Substitutions in a nanobody designed against Ruminococcus gnavus GalS

The nanobody covered a surface of the HTH-type transcriptional regulator GalS, from Ruminococcus gnavus, formed by two helix ends, the loops that follow them and the start of a strand. All structures and outcomes described here were computed, and none was measured in an experiment.

Target sequence: MLIPIPVVLLDAYFETVPCNCVLINNVQGAYLAARHLIRSCKTQPGYLRSSYQISNFAERSSGFYKAIRASGMSSSRSIVHSLTPSMEGAYADMLEIIKNEEELASCYFADNDLIAVGAIKALKENGYRIPQDIGIVGFDNLPLGSVIEPALTTIHVPKQYMGEAAAQKLIDLLHTPGQPPTKTEVSTMLVKRGTV

Starting nanobody: QVQLQESGGGLVQAGGSLRLSCTYSGQTSRILRMGWFRQAPGKERETVATISFIRGSTQYADAVKGRFTISRDNAKDTVYLEMNSLKPEDTAVYYCASRGLNTPPGEYSNWGQGTQVTVSS

Structure prediction before any mutation:
Amino acid sequence: MLIPIPVVLLDAYFETVPCNCVLINNVQGAYLAARHLIRSCKTQPGYLRSSYQISNFAERSSGFYKAIRASGMSSSRSIVHSLTPSMEGAYADMLEIIKNEEELASCYFADNDLIAVGAIKALKENGYRIPQDIGIVGFDNLPLGSVIEPALTTIHVPKQYMGEAAAQKLIDLLHTPGQPPTKTEVSTMLVKRGTV
Amino acid sequence: QVQLQESGGGLVQAGGSLRLSCTYSGQTSRILRMGWFRQAPGKERETVATISFIRGSTQYADAVKGRFTISRDNAKDTVYLEMNSLKPEDTAVYYCASRGLNTPPGEYSNWGQGTQVTVSS
Repeated sequence: MLIPIPVVLLDAYFETVPCNCVLINNVQGAYLAARHLIRSCKTQPGYLRSSYQISNFAERSSGFYKAIRASGMSSSRSIVHSLTPSMEGAYADMLEIIKNEEELASCYFADNDLIAVGAIKALKENGYRIPQDIGIVGFDNLPLGSVIEPALTTIHVPKQYMGEAAAQKLIDLLHTPGQPPTKTEVSTMLVKRGTV
Repeated sequence: QVQLQESGGGLVQAGGSLRLSCTYSGQTSRILRMGWFRQAPGKERETVATISFIRGSTQYADAVKGRFTISRDNAKDTVYLEMNSLKPEDTAVYYCASRGLNTPPGEYSNWGQGTQVTVSS
């Protein structure tokens, strides 16, 4: 007789199948980032959206627009660009946006730090000062954000705690089989640096 | 906010030349494109020439191609419109305008007061 092995998904979930998972609260994180931009920039923030579609980025989009609406602004008026979610890809895509003279916002939320850093590089090379002309907030708190100048304002994801929470959930499932599956979302924090 | 000041307008005979100047100040690092626009009596304002602050690329209305030249002098914070082979139909109030951040392509958010150009036959 085979005994089922408990599984806990980390930073992933199945949308239509019950599963135990530990996730980032992406909505809360993107809401914090957008609210910070609204308070700092005095204009409606734009959005540097990932061209790659996954649930994390869809949820960050929801959080961004929740902050826009909570501030009495129309979500249809945000300036949105789709960028490749890699540093070199986002850089190339942002150069093309600048070259084509597309509408530019005076501040942006970026779906992750790689997009943010790539965009910052393109903007600085074209004479924009960060944050004085254009402010940017990223997401993830990757190490490279702390070594660029100015250092990147971003959303910290507590990855070690998420791993610990997932491990504890596995232990709980071993001791008490038959529990209903749960979805745990771990809150994020704003890390204020120099890009806003 | 960007401040714009036009100068160089006046009366000139057909076939003559004139140079308009637009000095810009304030938050000038946010300028994406500047242009010259004109409005003749009883007509709607129309684009004459524009210049990119990013790439230096220029655009001209068909009616002025080959006769007018837009240019930028960064050292003087000034955009020029060199107008040659002037015609009576070039008579209008000429406006300088700038397009910055949070402004769609083709729209201009900051405008000067205008300078009159009159071309006599």

Residues are numbered sequentially along each chain, not by an antibody scheme. On the target, one stretch ran from Ile98 through the acidic Glu101, Glu102 and Glu103 to Ser106, and a second from Asn126 to Ile134. The binder's CDR1 and CDR2 reached both stretches, while CDR3 lay mainly along the first. Each variant was built on and compared with the current lead, initially the starting nanobody.

1. When R55F was introduced, predicted binding was essentially unchanged. The binder's Arg55, in CDR2, had packed against target Lys99, and the uncharged phenylalanine ring covered both Lys99 and Ile98. Binder Arg99 gained a salt bridge to target Glu101, but binder Ser52 lost its hydrogen bond to that glutamate and binder Ile54 left target Ile98. Gains and losses may have cancelled, and the starting design remained the lead.

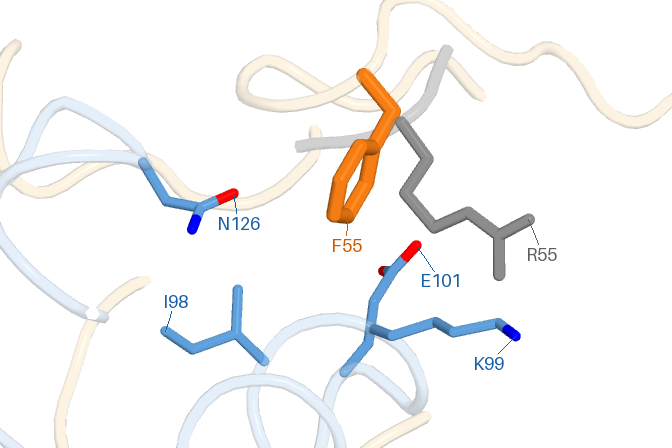
R55F near target Ile98, Lys99, Glu101 and Asn126, with the old side chain in gray, the new one in orange and target residues in blue. Only one of the repeated predictions is pictured each time, with dashes for its possible hydrogen bonds; some don't hold up in repeat predictions, and the text doesn't count them.

2. There was reason to expect that L101S made binding far weaker, and it was not kept. The binder's Leu101, in CDR3, had rested on target Leu104, Ser106 and Ile134, whereas the serine variant could not be placed reliably on the target. A small polar side chain probably left this largely hydrophobic patch unfilled.

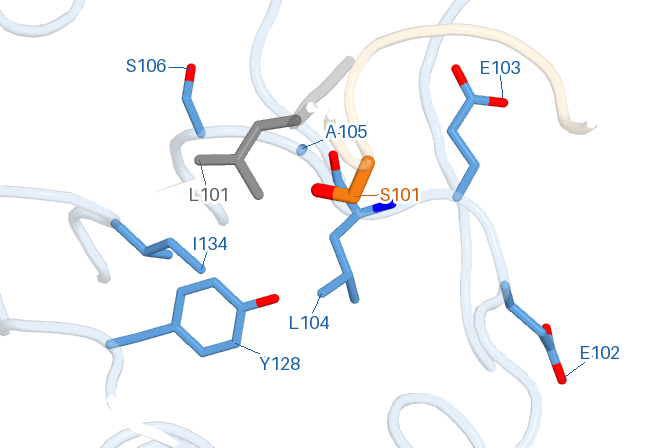
L101S laid onto the earlier design's pose, beside target Leu104, Ser106, Tyr128 and Ile134.

3. Our model suggested that R33K greatly hindered recognition of the target, so arginine was retained. The binder's Arg33, in CDR1, had formed a salt bridge with target Glu101, and with lysine no dependable complex emerged. Because the positive charge was conserved, the reach or forked hydrogen-bonding group of arginine appeared to matter.

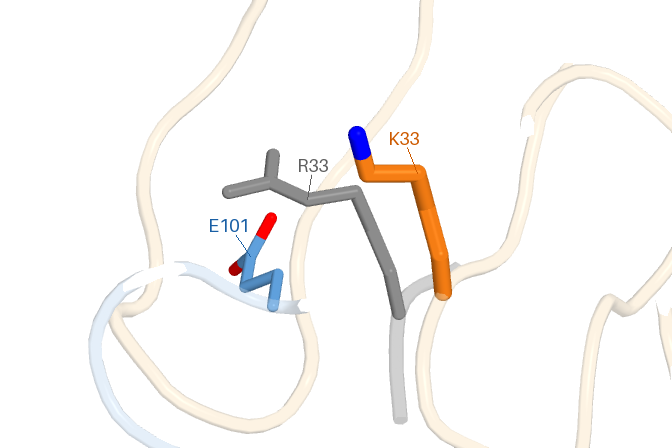
R33K with target Glu101.

4. Scoring L32I+R55F suggested better binding, and this variant became the current lead. In the binder's CDR1, Leu32 had only grazed target Leu104 and Tyr128, whereas Ile32 packed against target Glu101. Binder Phe55 again extended the contact with target Lys99 to Ile98. Since R55F alone had been neutral, the gain presumably required Ile32, whose branched side chain may have sat more snugly. Whether it also required Phe55 was not tested.

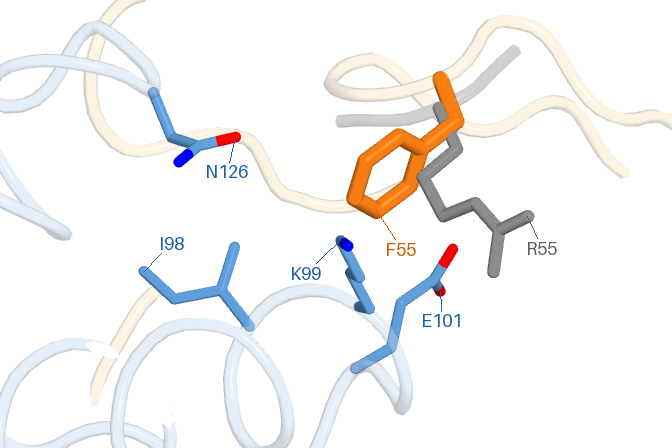
The R55F substitution of this variant, near target Ile98, Lys99, Glu101 and Asn126.

5. With L101V in place, the current lead was predicted to remain by far the better binder. The packing of binder Leu101 on target Leu104, Ser106 and Ile134 gave way to an uncertain binding mode. Valine is hydrophobic but shorter and branched nearer the backbone, which suggested that the patch selected for length and shape as well.

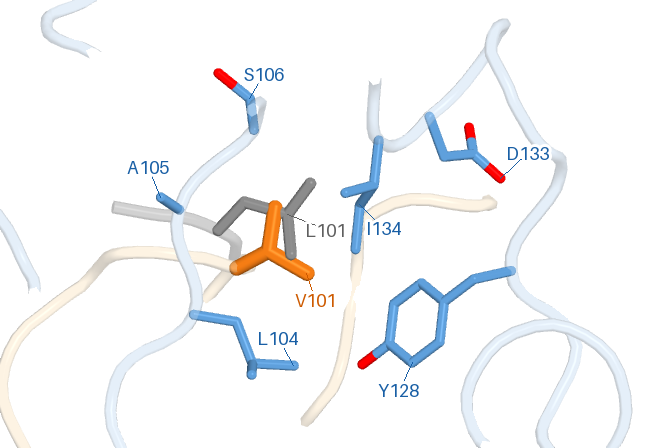
L101V laid onto the earlier design's pose, beside target Leu104, Ser106, Tyr128 and Ile134.

6. Swapping in P105G gave a much weaker predicted binder, which was discarded. The binder's Pro105, in CDR3, had made only glancing contact with target Glu101, Glu102 and Glu103, yet the glycine variant had no trustworthy placement. Those contacts did not explain so large a loss. Glycine, lacking a side chain, may have left the loop too flexible.

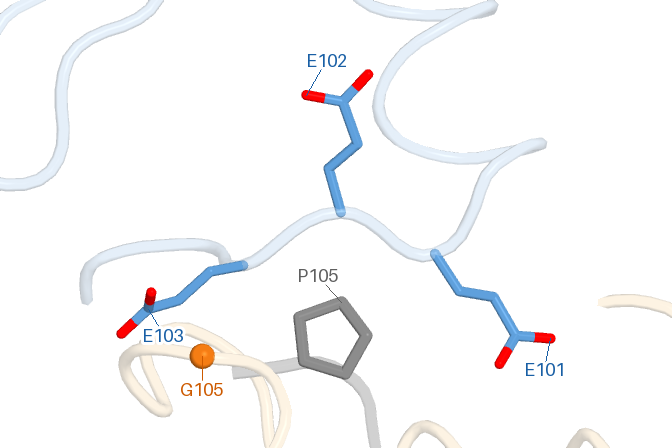
P105G laid onto the earlier design's pose, beside target Glu101, Glu102 and Glu103.

7. When F55W+L101Y was introduced, predicted binding fell sharply and the lead was unchanged. Binder Phe55 had lain on target Ile98 and Lys99, and binder Leu101 on target Leu104, Ser106 and Ile134. The variant yielded no reliable complex. Either larger ring could have crowded its site, and although position 101 had already proved sensitive, the two effects could not be separated.

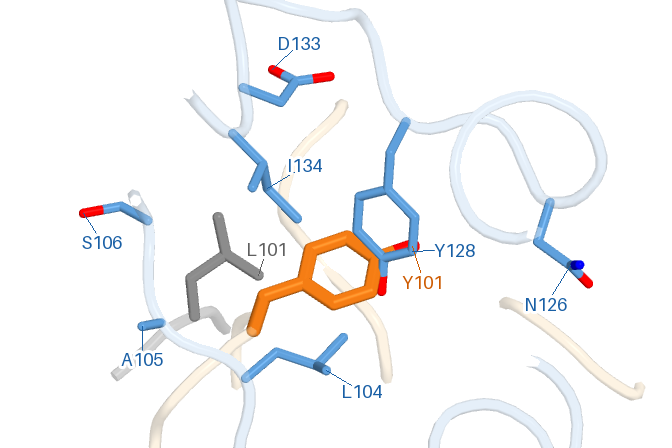
The L101Y substitution laid onto the earlier design's pose, beside target Leu104, Ser106, Tyr128 and Ile134.

8. S29Y+N102Y was expected to make binding far weaker and was not carried forward. In the binder's CDR1, Ser29 had hydrogen-bonded to target Arg129 and Asp133. In CDR3, Asn102 had touched target Thr43 and Ala105, paired backbone to backbone with Leu104, and bonded to both the backbone and side chain of Ser106. The variant's position on the target was unresolved. Bulky rings may have disrupted either compact polar network, but this variant did not show which.

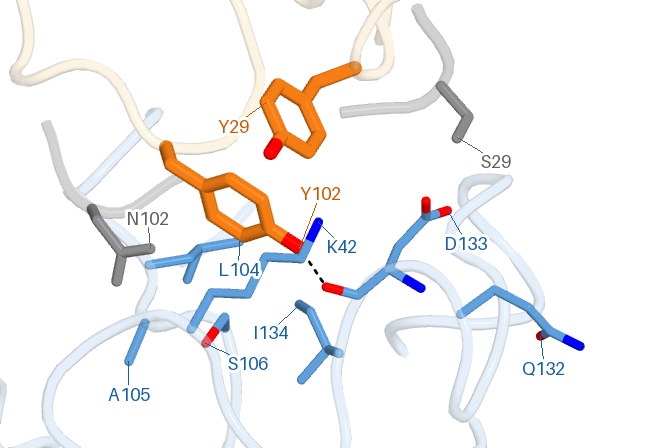
N102Y and S29Y, with target Leu104, Ala105, Ser106, Gln132, Asp133 and Ile134.

9. Our model suggested that S52V strongly impaired recognition, and serine was kept. The binder's Ser52, in CDR2, had donated a hydrogen bond to target Glu101, and the valine variant found no convincing fit. Valine has no hydroxyl and would put methyl groups beside a carboxylate. That bond had also disappeared in variant 1 without a net cost, so the added bulk may have contributed.

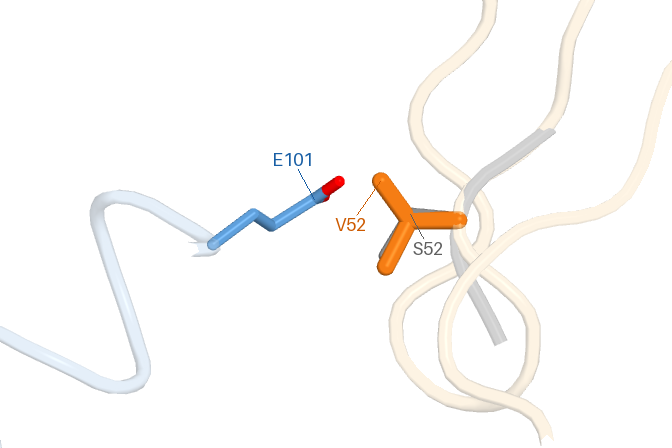
S52V laid onto the earlier design's pose, beside target Glu101.

10. Scoring R99K suggested much poorer binding, leaving the lead in place. The binder's Arg99, in CDR3, had hydrogen-bonded to the backbone of target Glu101, whereas the lysine variant could not be positioned with confidence. As at binder position 33, charge alone seemed insufficient, perhaps because lysine lacks the length and geometry of arginine.

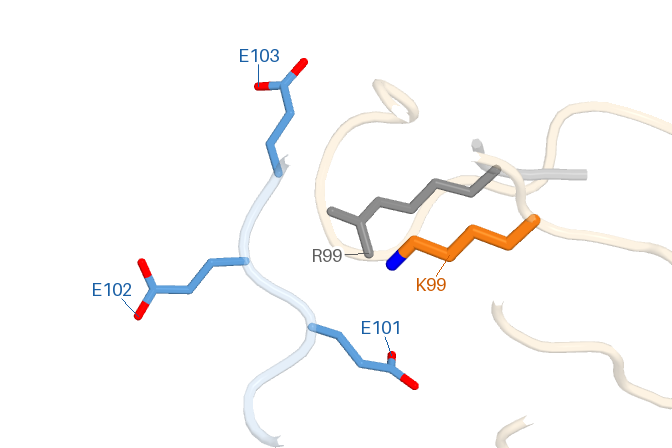
R99K with target Glu101, Glu102 and Glu103.

11. With P104N in place, the current lead was predicted to stay far ahead. The binder's Pro104, in CDR3, had packed against target Glu103, and no credible complex was obtained with asparagine. The proline ring probably both supplied a compact packing surface and restrained the loop next to binder Leu101 and Asn102.

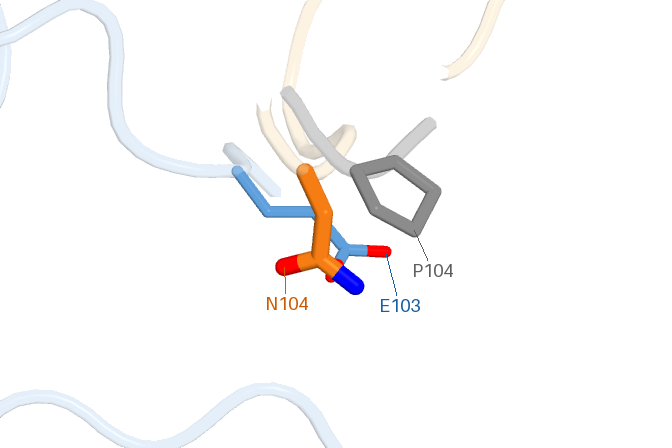
P104N laid onto the earlier design's pose, beside target Glu103.

12. Swapping in P105K gave a stronger predicted binder, which became the current lead. Where binder Pro105 had merely brushed target Glu101 to Glu103, Lys105 formed a hydrogen bond to the backbone of target Asn100, at the end of a helix. A positive charge may also have suited the acidic surroundings, although no salt bridge appeared. Proline was thus dispensable here, despite the result with glycine.

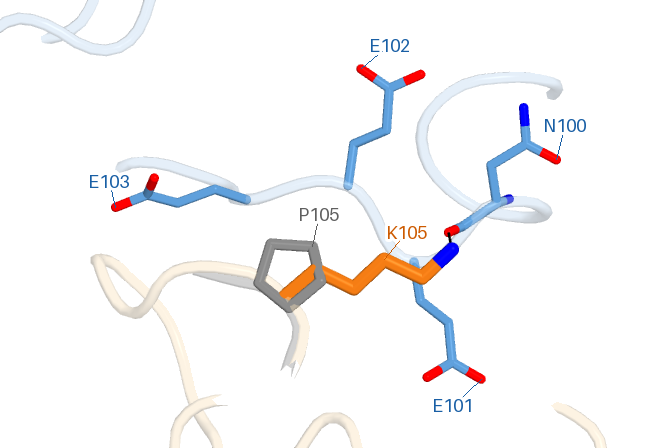
P105K with target Asn100, Glu101, Glu102 and Glu103.

13. When I54R was introduced, predicted binding improved greatly, and the variant took over as the current lead. In the binder's CDR2, Ile54 had packed on target Ile98. Arg54 instead lay against target Asn126 and Tyr128 and hydrogen-bonded to the Asn126 backbone and to Tyr128. Its long chain and polar tip probably allowed it both to pack and to reach partners that isoleucine could not bond with.

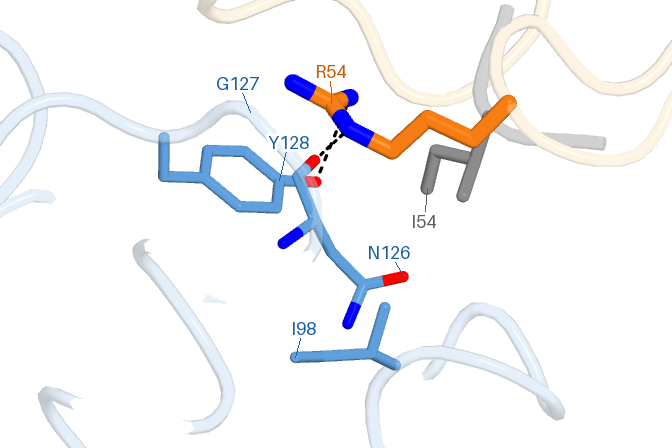
I54R with target Ile98, Asn126, Gly127 and Tyr128.

14. There was reason to expect that R99H made binding weaker, so it was set aside. Binder Arg99 had bonded to the backbone of target Glu101, but His99 made no lasting contact. Elsewhere, binder Asn102 and Lys105 gained packing on target Ser106 and Glu101, respectively, while binder Pro104 lost its packing on target Glu103. The shorter histidine apparently fell short of the backbone, consistent with a need for the reach of arginine.

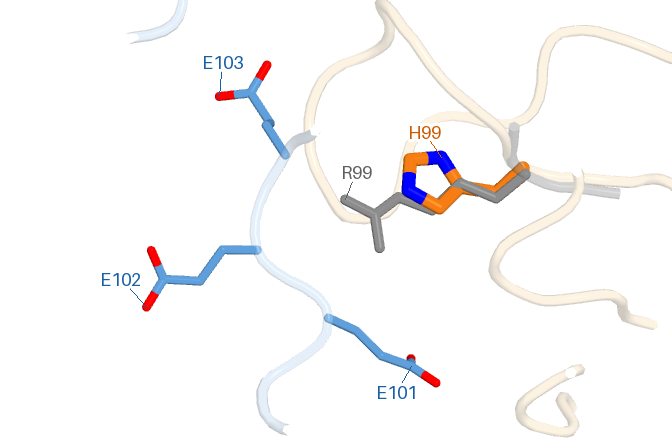
R99H with target Glu101, Glu102 and Glu103.

15. Our model suggested that S29N had little effect on recognition, and the lead kept its serine. Binder Ser29 had bonded to target Arg129 and Asp133. Asn29 retained a bond to Asp133, packed against it and traded Arg129 for the backbone of target Gly127, while binder Arg54 lost its packing on target Asn126. One small polar side chain seemed able to stand in for another.

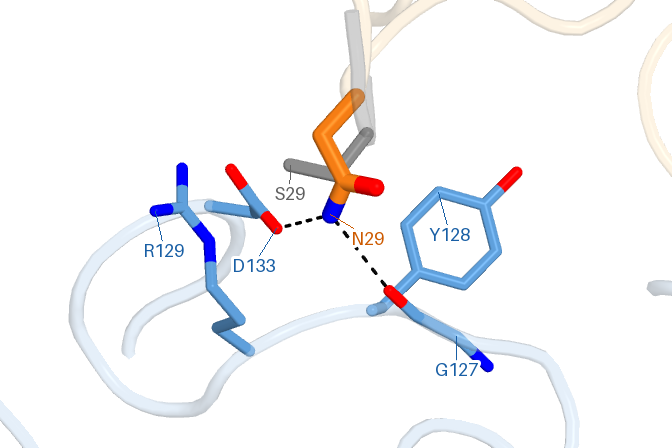
S29N with target Gly127, Tyr128, Arg129 and Asp133.

16. Scoring L101N suggested far poorer binding, and leucine was retained. In the current lead, binder Leu101 packed on target Leu104, Ser106, Tyr128 and Ile134. Asn101 gave this up for a backbone-to-backbone bond with target Leu104 and a bond to the backbone of target Ala105, and binder Asn102 lost its bond to the target Ser106 backbone. Although asparagine is close to leucine in size, its polar contacts apparently could not replace hydrophobic burial.

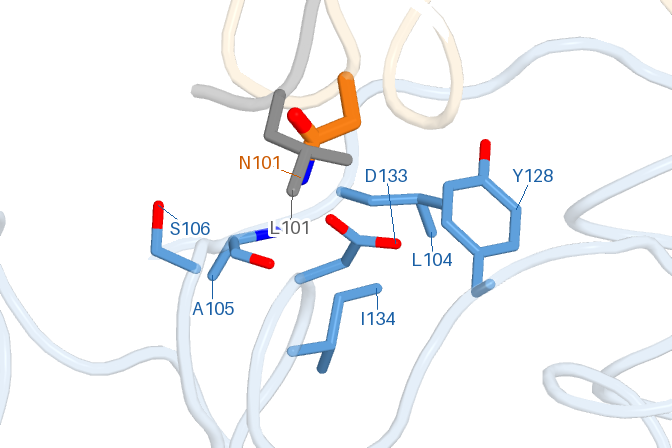
L101N with target Leu104, Ala105, Ser106, Tyr128, Asp133 and Ile134.

17. With N102Y in place, the current lead was predicted to bind far better than the variant and was kept. Binder Tyr102 packed on target Ala105 and Ser106 and bonded to the Asp133 backbone, but forfeited the hydrogen bonds that Asn102 had made to target Leu104 and Ser106. Binder Ser29 lost its bonds to target Arg129 and Asp133, and binder Arg30 left Asp133 and approached the like-charged Arg129. A new salt bridge from binder Lys105 to target Glu102 evidently did not compensate. The ring probably displaced CDR1 as well, and N102Y alone could have accounted for variant 8.

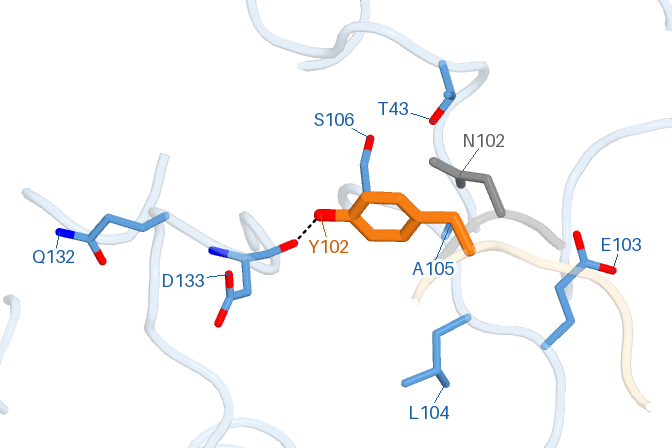
N102Y with target Leu104, Ala105, Ser106, Gln132 and Asp133.

The best design overall was variant 13, carrying L32I+I54R+R55F+P105K. It was predicted to bind far better than the starting nanobody, with a confidently modelled interface.

Final nanobody: QVQLQESGGGLVQAGGSLRLSCTYSGQTSRIIRMGWFRQAPGKERETVATISFRFGSTQYADAVKGRFTISRDNAKDTVYLEMNSLKPEDTAVYYCASRGLNTPKGEYSNWGQGTQVTVSS

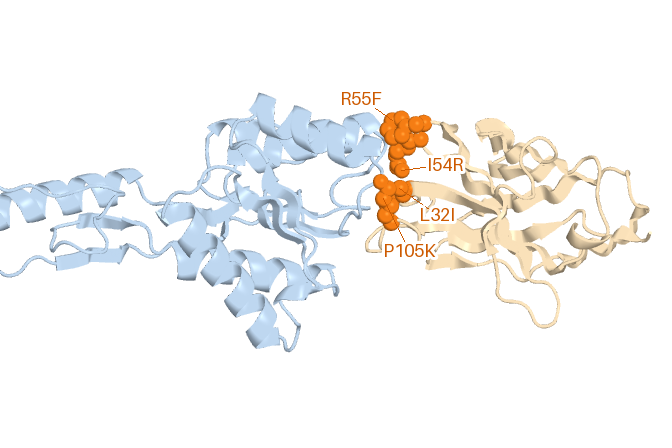
The final complex, with the target in pale blue, the binder in pale orange and the side chains that differ from the start as orange spheres.

The predictions favored a binder that surrounded target Glu101, with arginine at binder position 33 for the salt bridge, serine at 52 for a hydrogen bond, arginine at 99 for the backbone and isoleucine at 32 for packing. In CDR3 they favored leucine at 101 on the hydrophobic patch of target Leu104, Tyr128 and Ile134, asparagine at 102 along target Leu104 to Ser106, and proline at 104 against target Glu103. Long, basic side chains were preferred at the target's helix ends, with arginine at binder position 54 for Asn126 and Tyr128, and lysine at 105 for Asn100. Binder position 29 accepted serine or asparagine, and position 55 arginine or phenylalanine.

The predictions argued against replacing the binder's Arg33 or Arg99 with shorter basic residues, and against smaller or polar residues at 101, valine at 52, tyrosine at 102, asparagine at 104 and glycine at 105.